The starting design was a 66-residue minibinder of three helices, set against a transcriptional regulator. The model could not place it on the target with any confidence, so there was no defined interface to begin from. All structures and binding outcomes described here came from a structure prediction model, and none was measured in an assay.

Target sequence: MSRGKPYLVGHQEFAALYRVDPKQVAQWLSPSRGSVLDPETAIIVSGVRYWPLGFAAEWGATTARFRQVDLDVKARIIAEQGEGWEPGLGDELPPIVGQQEIIELFHLPAQGNLATTIATGRFPEHDWLLSGSMLWMLDTVLDAVPKLRESARSLPWDVDEAVVAALRDGTYNGPGSRVLTRGRHARKAL

Starting design: SLQHYYMQLRRFERRGGSPEAVAEAIEEFRRYEERMLREGSPEQQRAFFRRMLERLRRVYERARAQ

Backbone model:
């Protein structure tokens, strides 16, 4: 990581910045409400939207009804995430992965394999816990591969270098790269 | 909208621009600021926009120094 860990927010942290219920963030994203929060301002990891903290903190001032950010909440988010830096909109971020990308990266046979590895403390500690989801920088995961292989019983932990390359150059389009809308594919999917 | 201008500012802050392109953007921002004042936009929004304009002027100074 050339600049260290960027501070990020998910829906719950974004809502906390403006003292609203997380459902309000979903309404801000809705096209029927004019997309007051532009969905294109988020990155997508394991099917979920996340935002640079610096953007999220400034976003309220960009709205027609001016929304006041809670600077105490912002400071708490920074403190909870530890040492890092505050990205704004469009700042270059390191490749970031969640469980769906990790499953694809290693060709794991099932999500349960990863969940067990995490639960038993054999997987590297997450870099973020945001809105209930664990996120890692790609390099955190890759740096852990030798140790994963040493403790492996039946899993080879072989790295798919094409997935690594796609994550690094921003072209990854596999599992987790798109937002899942509602439980039944909004599309019908169409 | 203010989000549009914010995104434009961020693009210049990230990628820079020629002094001419940044100066043109500054003029566009100034015209919008005048419109906000004329239309009585809330002071907090005008203050935010003025801070954006100050940031854009810093981009201009960097572009000139190169």
């Amino acid at each position: 990581m050339s600049r260290g860990k960027p501070y990020l927010v998910g829906h719950q942290e974004f809502a906390a910045l403006y003292r609203v219920d997380p459902k309000q963030v979903a309404q801000w994203l809705s096209p029927s409400r004019g997309s007051v929060l532009d969905p294109e301002t988020a990155i997508i990891v394991s099917g979920v939207r996340y935002w640079p903290l610096g953007f999220a903190a400034e976003w309220g001032a960009t709205t027609a009804r001016f929304r006041q950010v809670d600077l105490d909440v912002k400071a708490r988010i920074i403190a909870e995430q530890g040492e890092g830096w505050e990205p704004g909109l469009g700042d270059e971020l390191p490749p970031i992965v969640g469980q769906q990308e990790i499953i694809e990266l290693f060709h794991l046979p099932a999500q349960g394999n990863l969940a067990t590895t995490i639960a038993t403390g054999r997987f590297p500690e997450h870099d973020w816990l945001l809105s209930g989801s664990m996120l890692w920088m790609l390099d955190t995961v890759l740096d852990a591969v030798p140790k994963l292989r040493e403790s492996a019983r039946s899993l080879p932990w072989d790295v798919d270098e094409a997935v690594v390359a796609a994550l690094r150059d921003g072209t990854y389009n596999g599992p987790g790269s798109r937002v899942l809308t509602r439980g039944r594919h909004a599309r019908k999917a169409l | 909208s203010l989000q549009h201008y914010y995104m434009q500012l961020r693009r210049f802050e990230r990628r820079g621009g020629s002094p001419e392109a940044v100066a043109e953007a500054i003029e566009e921002f100034r015209r919008y600021e005048e419109r906000m004042l004329r239309e009585g936009s809330p002071e907090q929004q005008r203050a935010f926009f003025r801070r954006m304009l100050e940031r854009l002027r810093r981009v201009y100074e960097r572009a000139r120094a190169q």

Each mutant was built on the current lead, the best design up to that point, and compared with it.

## Mutant 1: R14->F

R14, in the binder's first helix, had no assignable contacts in the unplaced starting design. R14->F was predicted to reduce affinity for the target. The mutant also lacked a reliable pose, so contacts could not explain why an aromatic ring fared worse than the charged side chain.

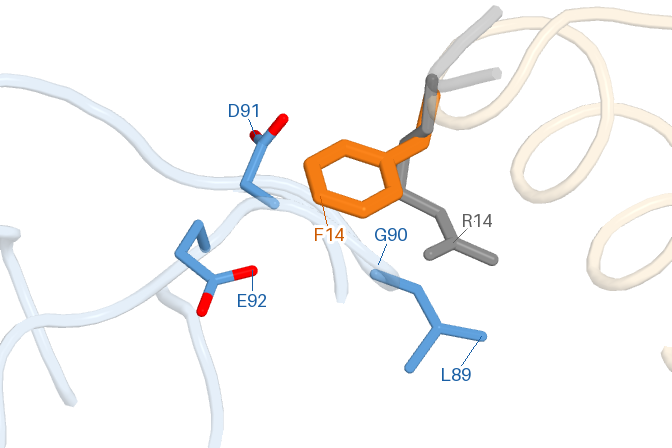
R14->F near target L89, G90, D91 and E92, with the old side chain in gray, the new one in orange and target residues in blue. Here and below, any dashes link polar atoms that lie close in one sampled model; a bond that most other predictions lack is treated as absent in the text.

## Mutant 2: R14->P

The same arginine, still without a known partner, was replaced by proline. This mutation lowered the predicted affinity. Again no dependable pose emerged. Proline lacks the amide hydrogen needed for helical hydrogen bonding and may have disturbed the first helix. The starting design remained the lead.

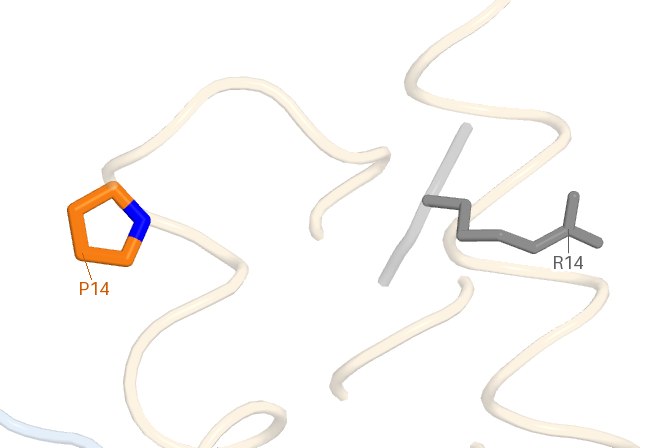
R14->P, with the old binder overlaid on the new pose and no target residue near enough to be drawn.

## Mutant 3: P42->Y

P42 lay in the loop before the binder's third helix and likewise had no assignable contacts. The predicted affinity of the P42->Y mutant came out far ahead of the starting design's, and it became the current lead.

The binder now had a defined pose, with Y42 resting against target F66. Its first helix lay along target F55, E58, T62 and the G88–D91 loop, while its third helix met the stretch from E58 to F66. Pairing aromatic rings may have helped to anchor this arrangement, although removing proline could also have freed the loop to adopt a more suitable shape.

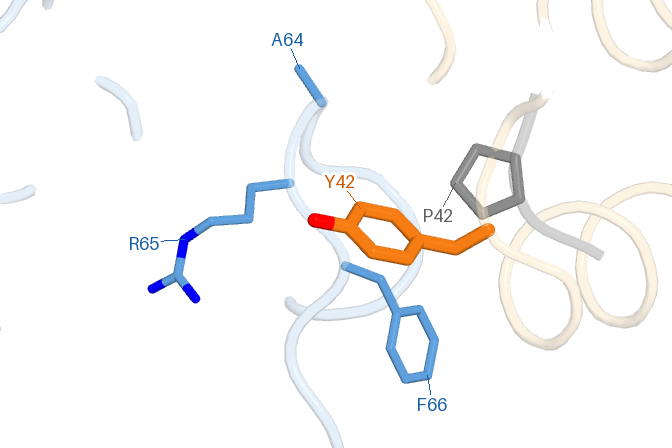
P42->Y beside target A64, R65 and F66.

## Mutant 4: Y6->P, R14->M and F48->I

In the first helix, Y6 packed against target F55, E58, T62 and L89 and hydrogen-bonded to E58, while R14 lay against target G90 and bonded to its backbone. F48, in the third helix, covered target E58, A61 and T62. With all three replaced, the mutant was predicted to perform far worse than the current lead.

The defined pose was lost. Proline removed a ring and could have bent the helix, methionine could not supply arginine's hydrogen bond, and isoleucine offered less surface than phenylalanine. The damage could not be assigned to any one mutation.

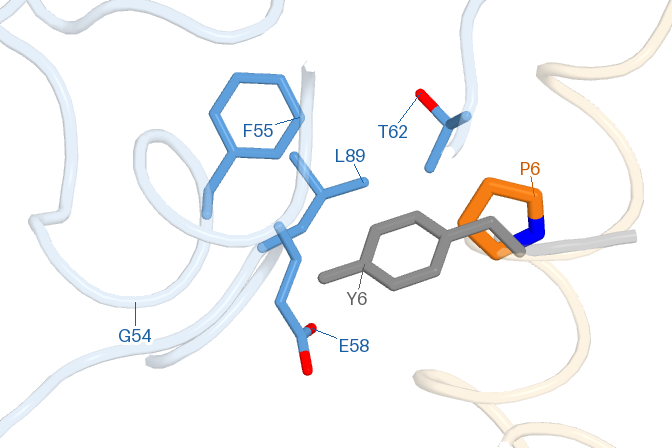
Y6->P, overlaid on the earlier design's pose, with target G54, F55, E58, T62 and L89.

## Mutant 5: V59->L

V59, in the binder's third helix, made no persistent contact with the target. With V59->L in place, predicted binding fell sharply. The model could no longer settle on a pose, a result that interface contacts did not explain. The larger leucine may have altered how the binder's own helices packed.

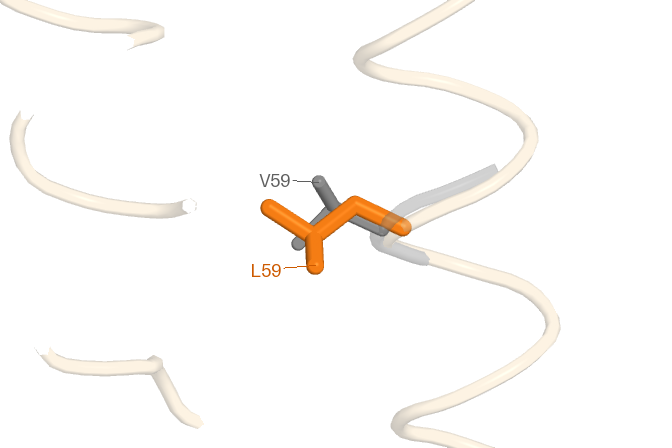
V59->L, overlaid on the earlier design's pose, with no target residue within drawing range.

## Mutant 6: R14->D

In the current lead, binder R14 touched target G90 and donated a hydrogen bond to its backbone. R14->D was predicted to reduce affinity greatly. No reliable pose remained. Aspartate is short and cannot donate that bond, and it would have brought a negative charge toward a loop already carrying target D91.

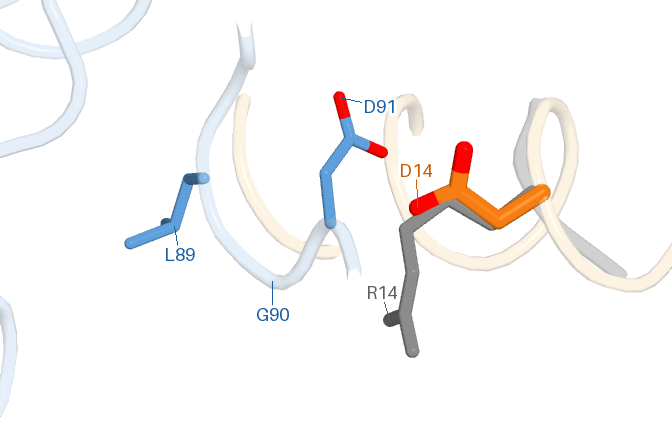
R14->D, overlaid on the earlier design's pose, with target L89, G90 and D91.

## Mutant 7: R14->K

Lysine was next substituted for the arginine that bonded to target G90, retaining the positive charge. This mutation lowered the computed affinity by a wide margin and left the binder without a settled position.

Charge alone therefore seemed insufficient. Arginine's reach and its flat guanidinium group, which can both lie against a glycine and donate hydrogen bonds, probably suited this loop. That reading was consistent with the other replacements at position 14, although phenylalanine and proline were tried before a pose existed and methionine only in combination.

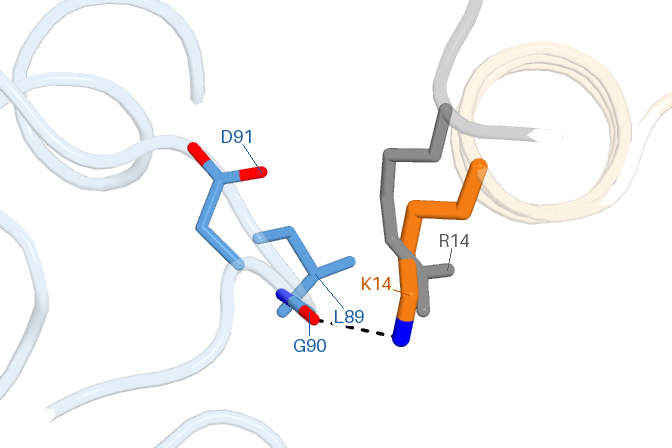
R14->K near target L89, G90 and D91.

## Mutant 8: Q3->D

Q3, near the start of the binder's first helix, packed against target T62 and hydrogen-bonded to the backbone of target V36. The predicted affinity of the Q3->D mutant came out far behind that of the current lead. Its placement was uncertain. A short, charged side chain may have been unable to cover T62, and would have been costly to shield from water there.

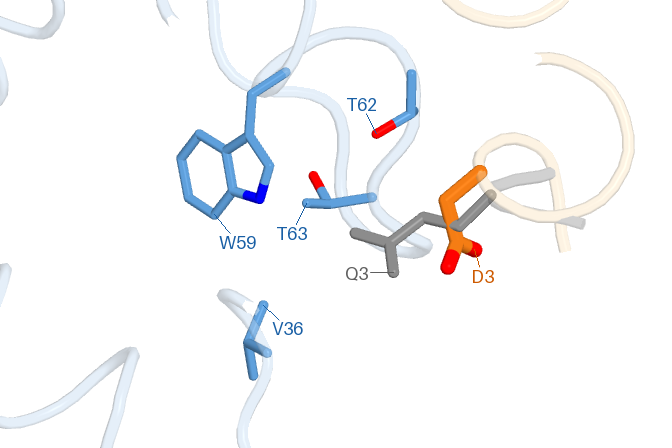
Q3->D, overlaid on the earlier design's pose, with target V36, W59, T62 and T63.

## Mutant 9: R10->K

Binder R10, in the first helix, lay against target G88 and L89, hydrogen-bonded to the L89 backbone and formed a salt bridge with D91. The R10->K mutant was expected to bind far less well than the current lead.

It, too, had no dependable pose. Lysine could in principle keep the salt bridge, but its single amino group is less able than a guanidinium group to engage a carboxylate and a backbone carbonyl together. The P42->Y design remained the lead.

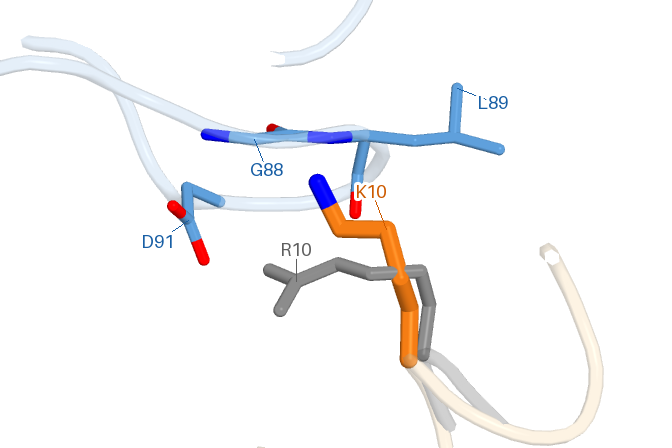
R10->K, overlaid on the earlier design's pose, with target G88, L89 and D91.

## Mutant 10: Q3->M, S41->V and R57->E

Of these binder residues, only Q3 engaged the target consistently, through T62 and the V36 backbone. S41 was in the loop before the third helix, and R57 was within that helix. With the three mutations in place, predicted binding rose, and all were carried forward into a new lead.

M3 gave up the hydrogen bond to V36 but packed against target F55 as well as T62. V41 and E57 made no lasting target contacts, and Y42 lost its contact with target F66. A flexible, nonpolar side chain plausibly suited the surface around F55, but no mutant isolated Q3->M, and the other mutations may have contributed indirectly.

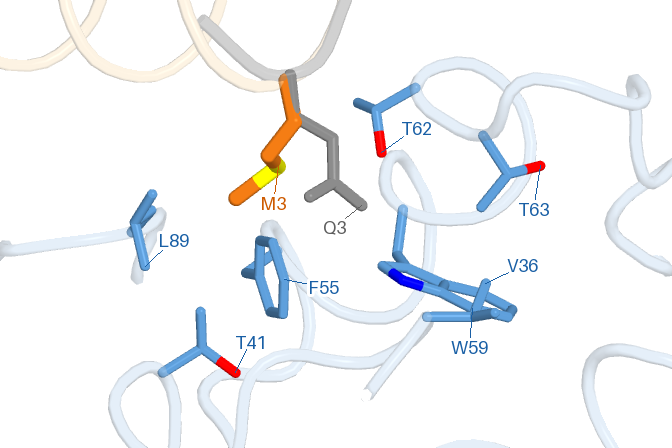
Q3->M among target V36, T41, F55, W59, T62, T63 and L89.

## Mutant 11: M3->E, Q44->F and R55->A

M3 packed against target F55 and T62. In the binder's third helix, Q44 rested on target F66 and R55 formed a salt bridge with target E58. Together, the three mutations were predicted to weaken binding severely.

The model no longer placed the binder with confidence. Glutamate put a charge against a largely nonpolar patch, echoing Q3->D, alanine removed the salt bridge, and phenylalanine added bulk beside F66. Their separate effects could not be distinguished.

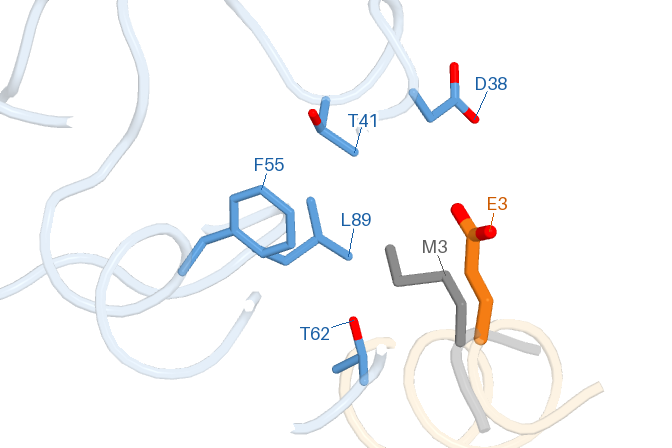
M3->E, overlaid on the earlier design's pose, with target D38, T41, F55, T62 and L89.

## Mutant 12: E39->Q

E39, in the binder's second helix, had no regular contact with the target. Neutralizing it to glutamine lowered the predicted affinity.

Q39 also stayed clear of the target. Elsewhere, Y42 regained its contact with F66, but binder Q45 lost its hydrogen bonds to the backbone of target T63 and A64. Those bonds may have mattered more than the recovered packing, though the contacts did not show how position 39 caused the shift.

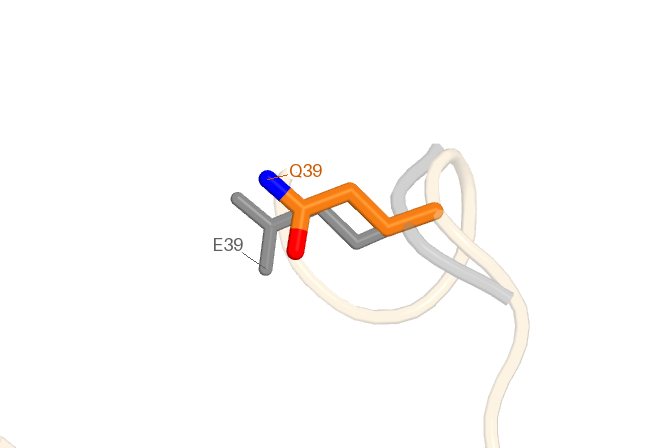
E39->Q, with the old binder overlaid on the new pose and no target residue close enough to appear.

## Mutant 13: L2->I

L2, at the start of the binder's first helix, packed against target T62. The predicted affinity of the L2->I mutant came out ahead, and it became the current lead.

I2 kept the T62 contact, and the contacts that changed lay elsewhere. Y42 returned to target F66, while Q45 exchanged its hydrogen bond to the backbone of target A64 for one to A61. Branching closer to the main chain may have adjusted how the binder sat over T62, allowing the Y42 packing and Q45 bonds to coexist.

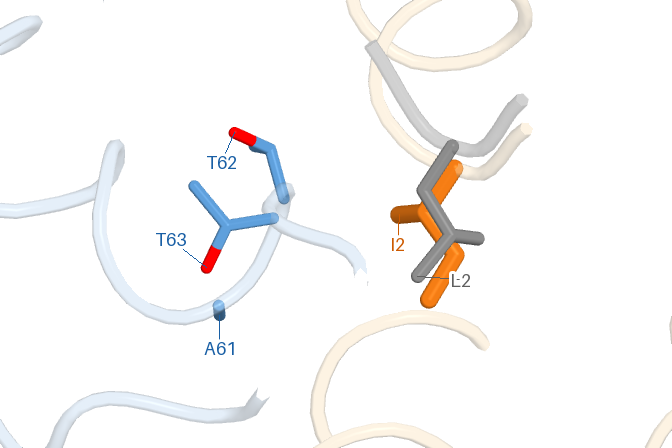
L2->I beside target A61, T62 and T63.

## Mutant 14: Q45->A

Q45, early in the binder's third helix, hydrogen-bonded to the backbone of target A61 and T63 and packed against F66. The Q45->A mutant was predicted to perform worse than the current lead. A45 still touched F66 but had no amide with which to bond to the backbone. As with E39->Q, this suggested that the polar contacts of Q45 helped to hold the interface.

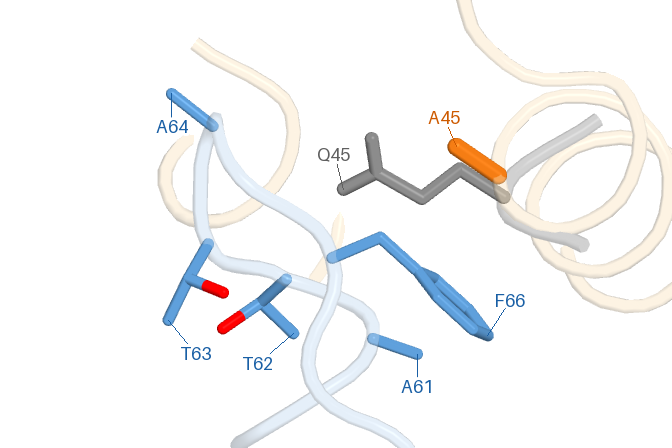
Q45->A with target A61, T62, T63, A64 and F66.

## Mutant 15: Q44->H

The neighboring binder residue, Q44, rested against target F66. With Q44->H in place, predicted binding fell. H44 retained the contact, but Y42 and Q45 both lost their packing on F66, and Q45 lost its bond to the A61 backbone. The rigid ring may have displaced its neighbors. The other ring tried here, phenylalanine, had also appeared in a poorer mutant, although alongside other mutations.

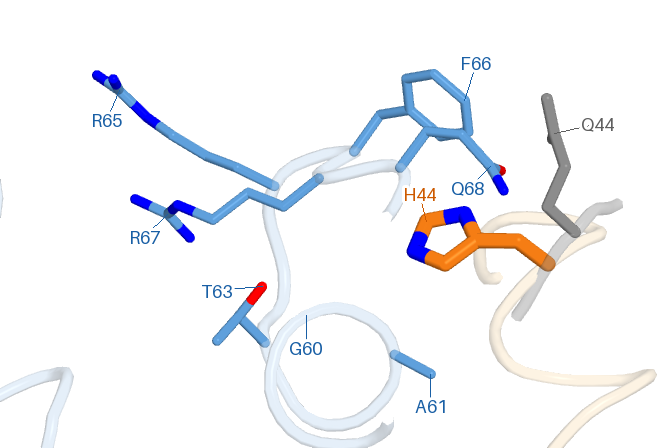
Q44->H with target A61, T63, R65, F66 and R67 among the surrounding residues.

## The resulting design and the target's preferences

The best design overall was mutant 13, which carried L2->I, Q3->M, S41->V, P42->Y and R57->E. It was predicted to bind far better than the starting design, with a confidently modelled interface.

Final design: SIMHYYMQLRRFERRGGSPEAVAEAIEEFRRYEERMLREGVYEQQRAFFRRMLERLERVYERARAQ

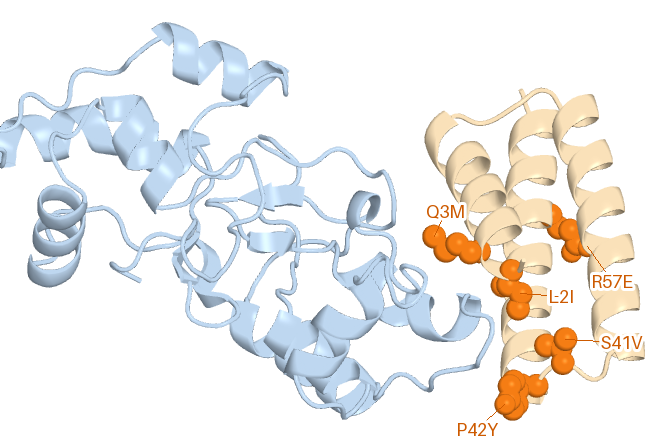
The whole final complex, with the target in pale blue, the binder in pale orange and side chains that differ from the start as orange spheres.

The predictions favored nonpolar and aromatic coverage of the target helix running from F55 to T62. Binder I2 and M3 supplied the aliphatic packing, with M3 also making a backbone-to-backbone hydrogen bond to T62. Y6 and F48 supplied the rings, and target E58 was met by a hydrogen bond from Y6 and a salt bridge from R55. Y6, F48 and R55 were changed only in combination, so their importance rested mainly on their contacts.

The target's G88–D91 loop favored arginine at binder positions 10 and 14, where it could bond to exposed backbone and, from position 10, pair with D91. Around target F66, the preferred arrangement was tyrosine at 42 with glutamines at 44 and 45, the latter bonding to the backbone of A61 and T63.

The predictions argued against lysine in place of either loop-binding arginine, an acidic residue at position 3 or 14, proline within the first helix, a ring at 44 and truncation of Q45. They also favored keeping E39 and V59, where even conservative mutations away from the interface reduced predicted binding.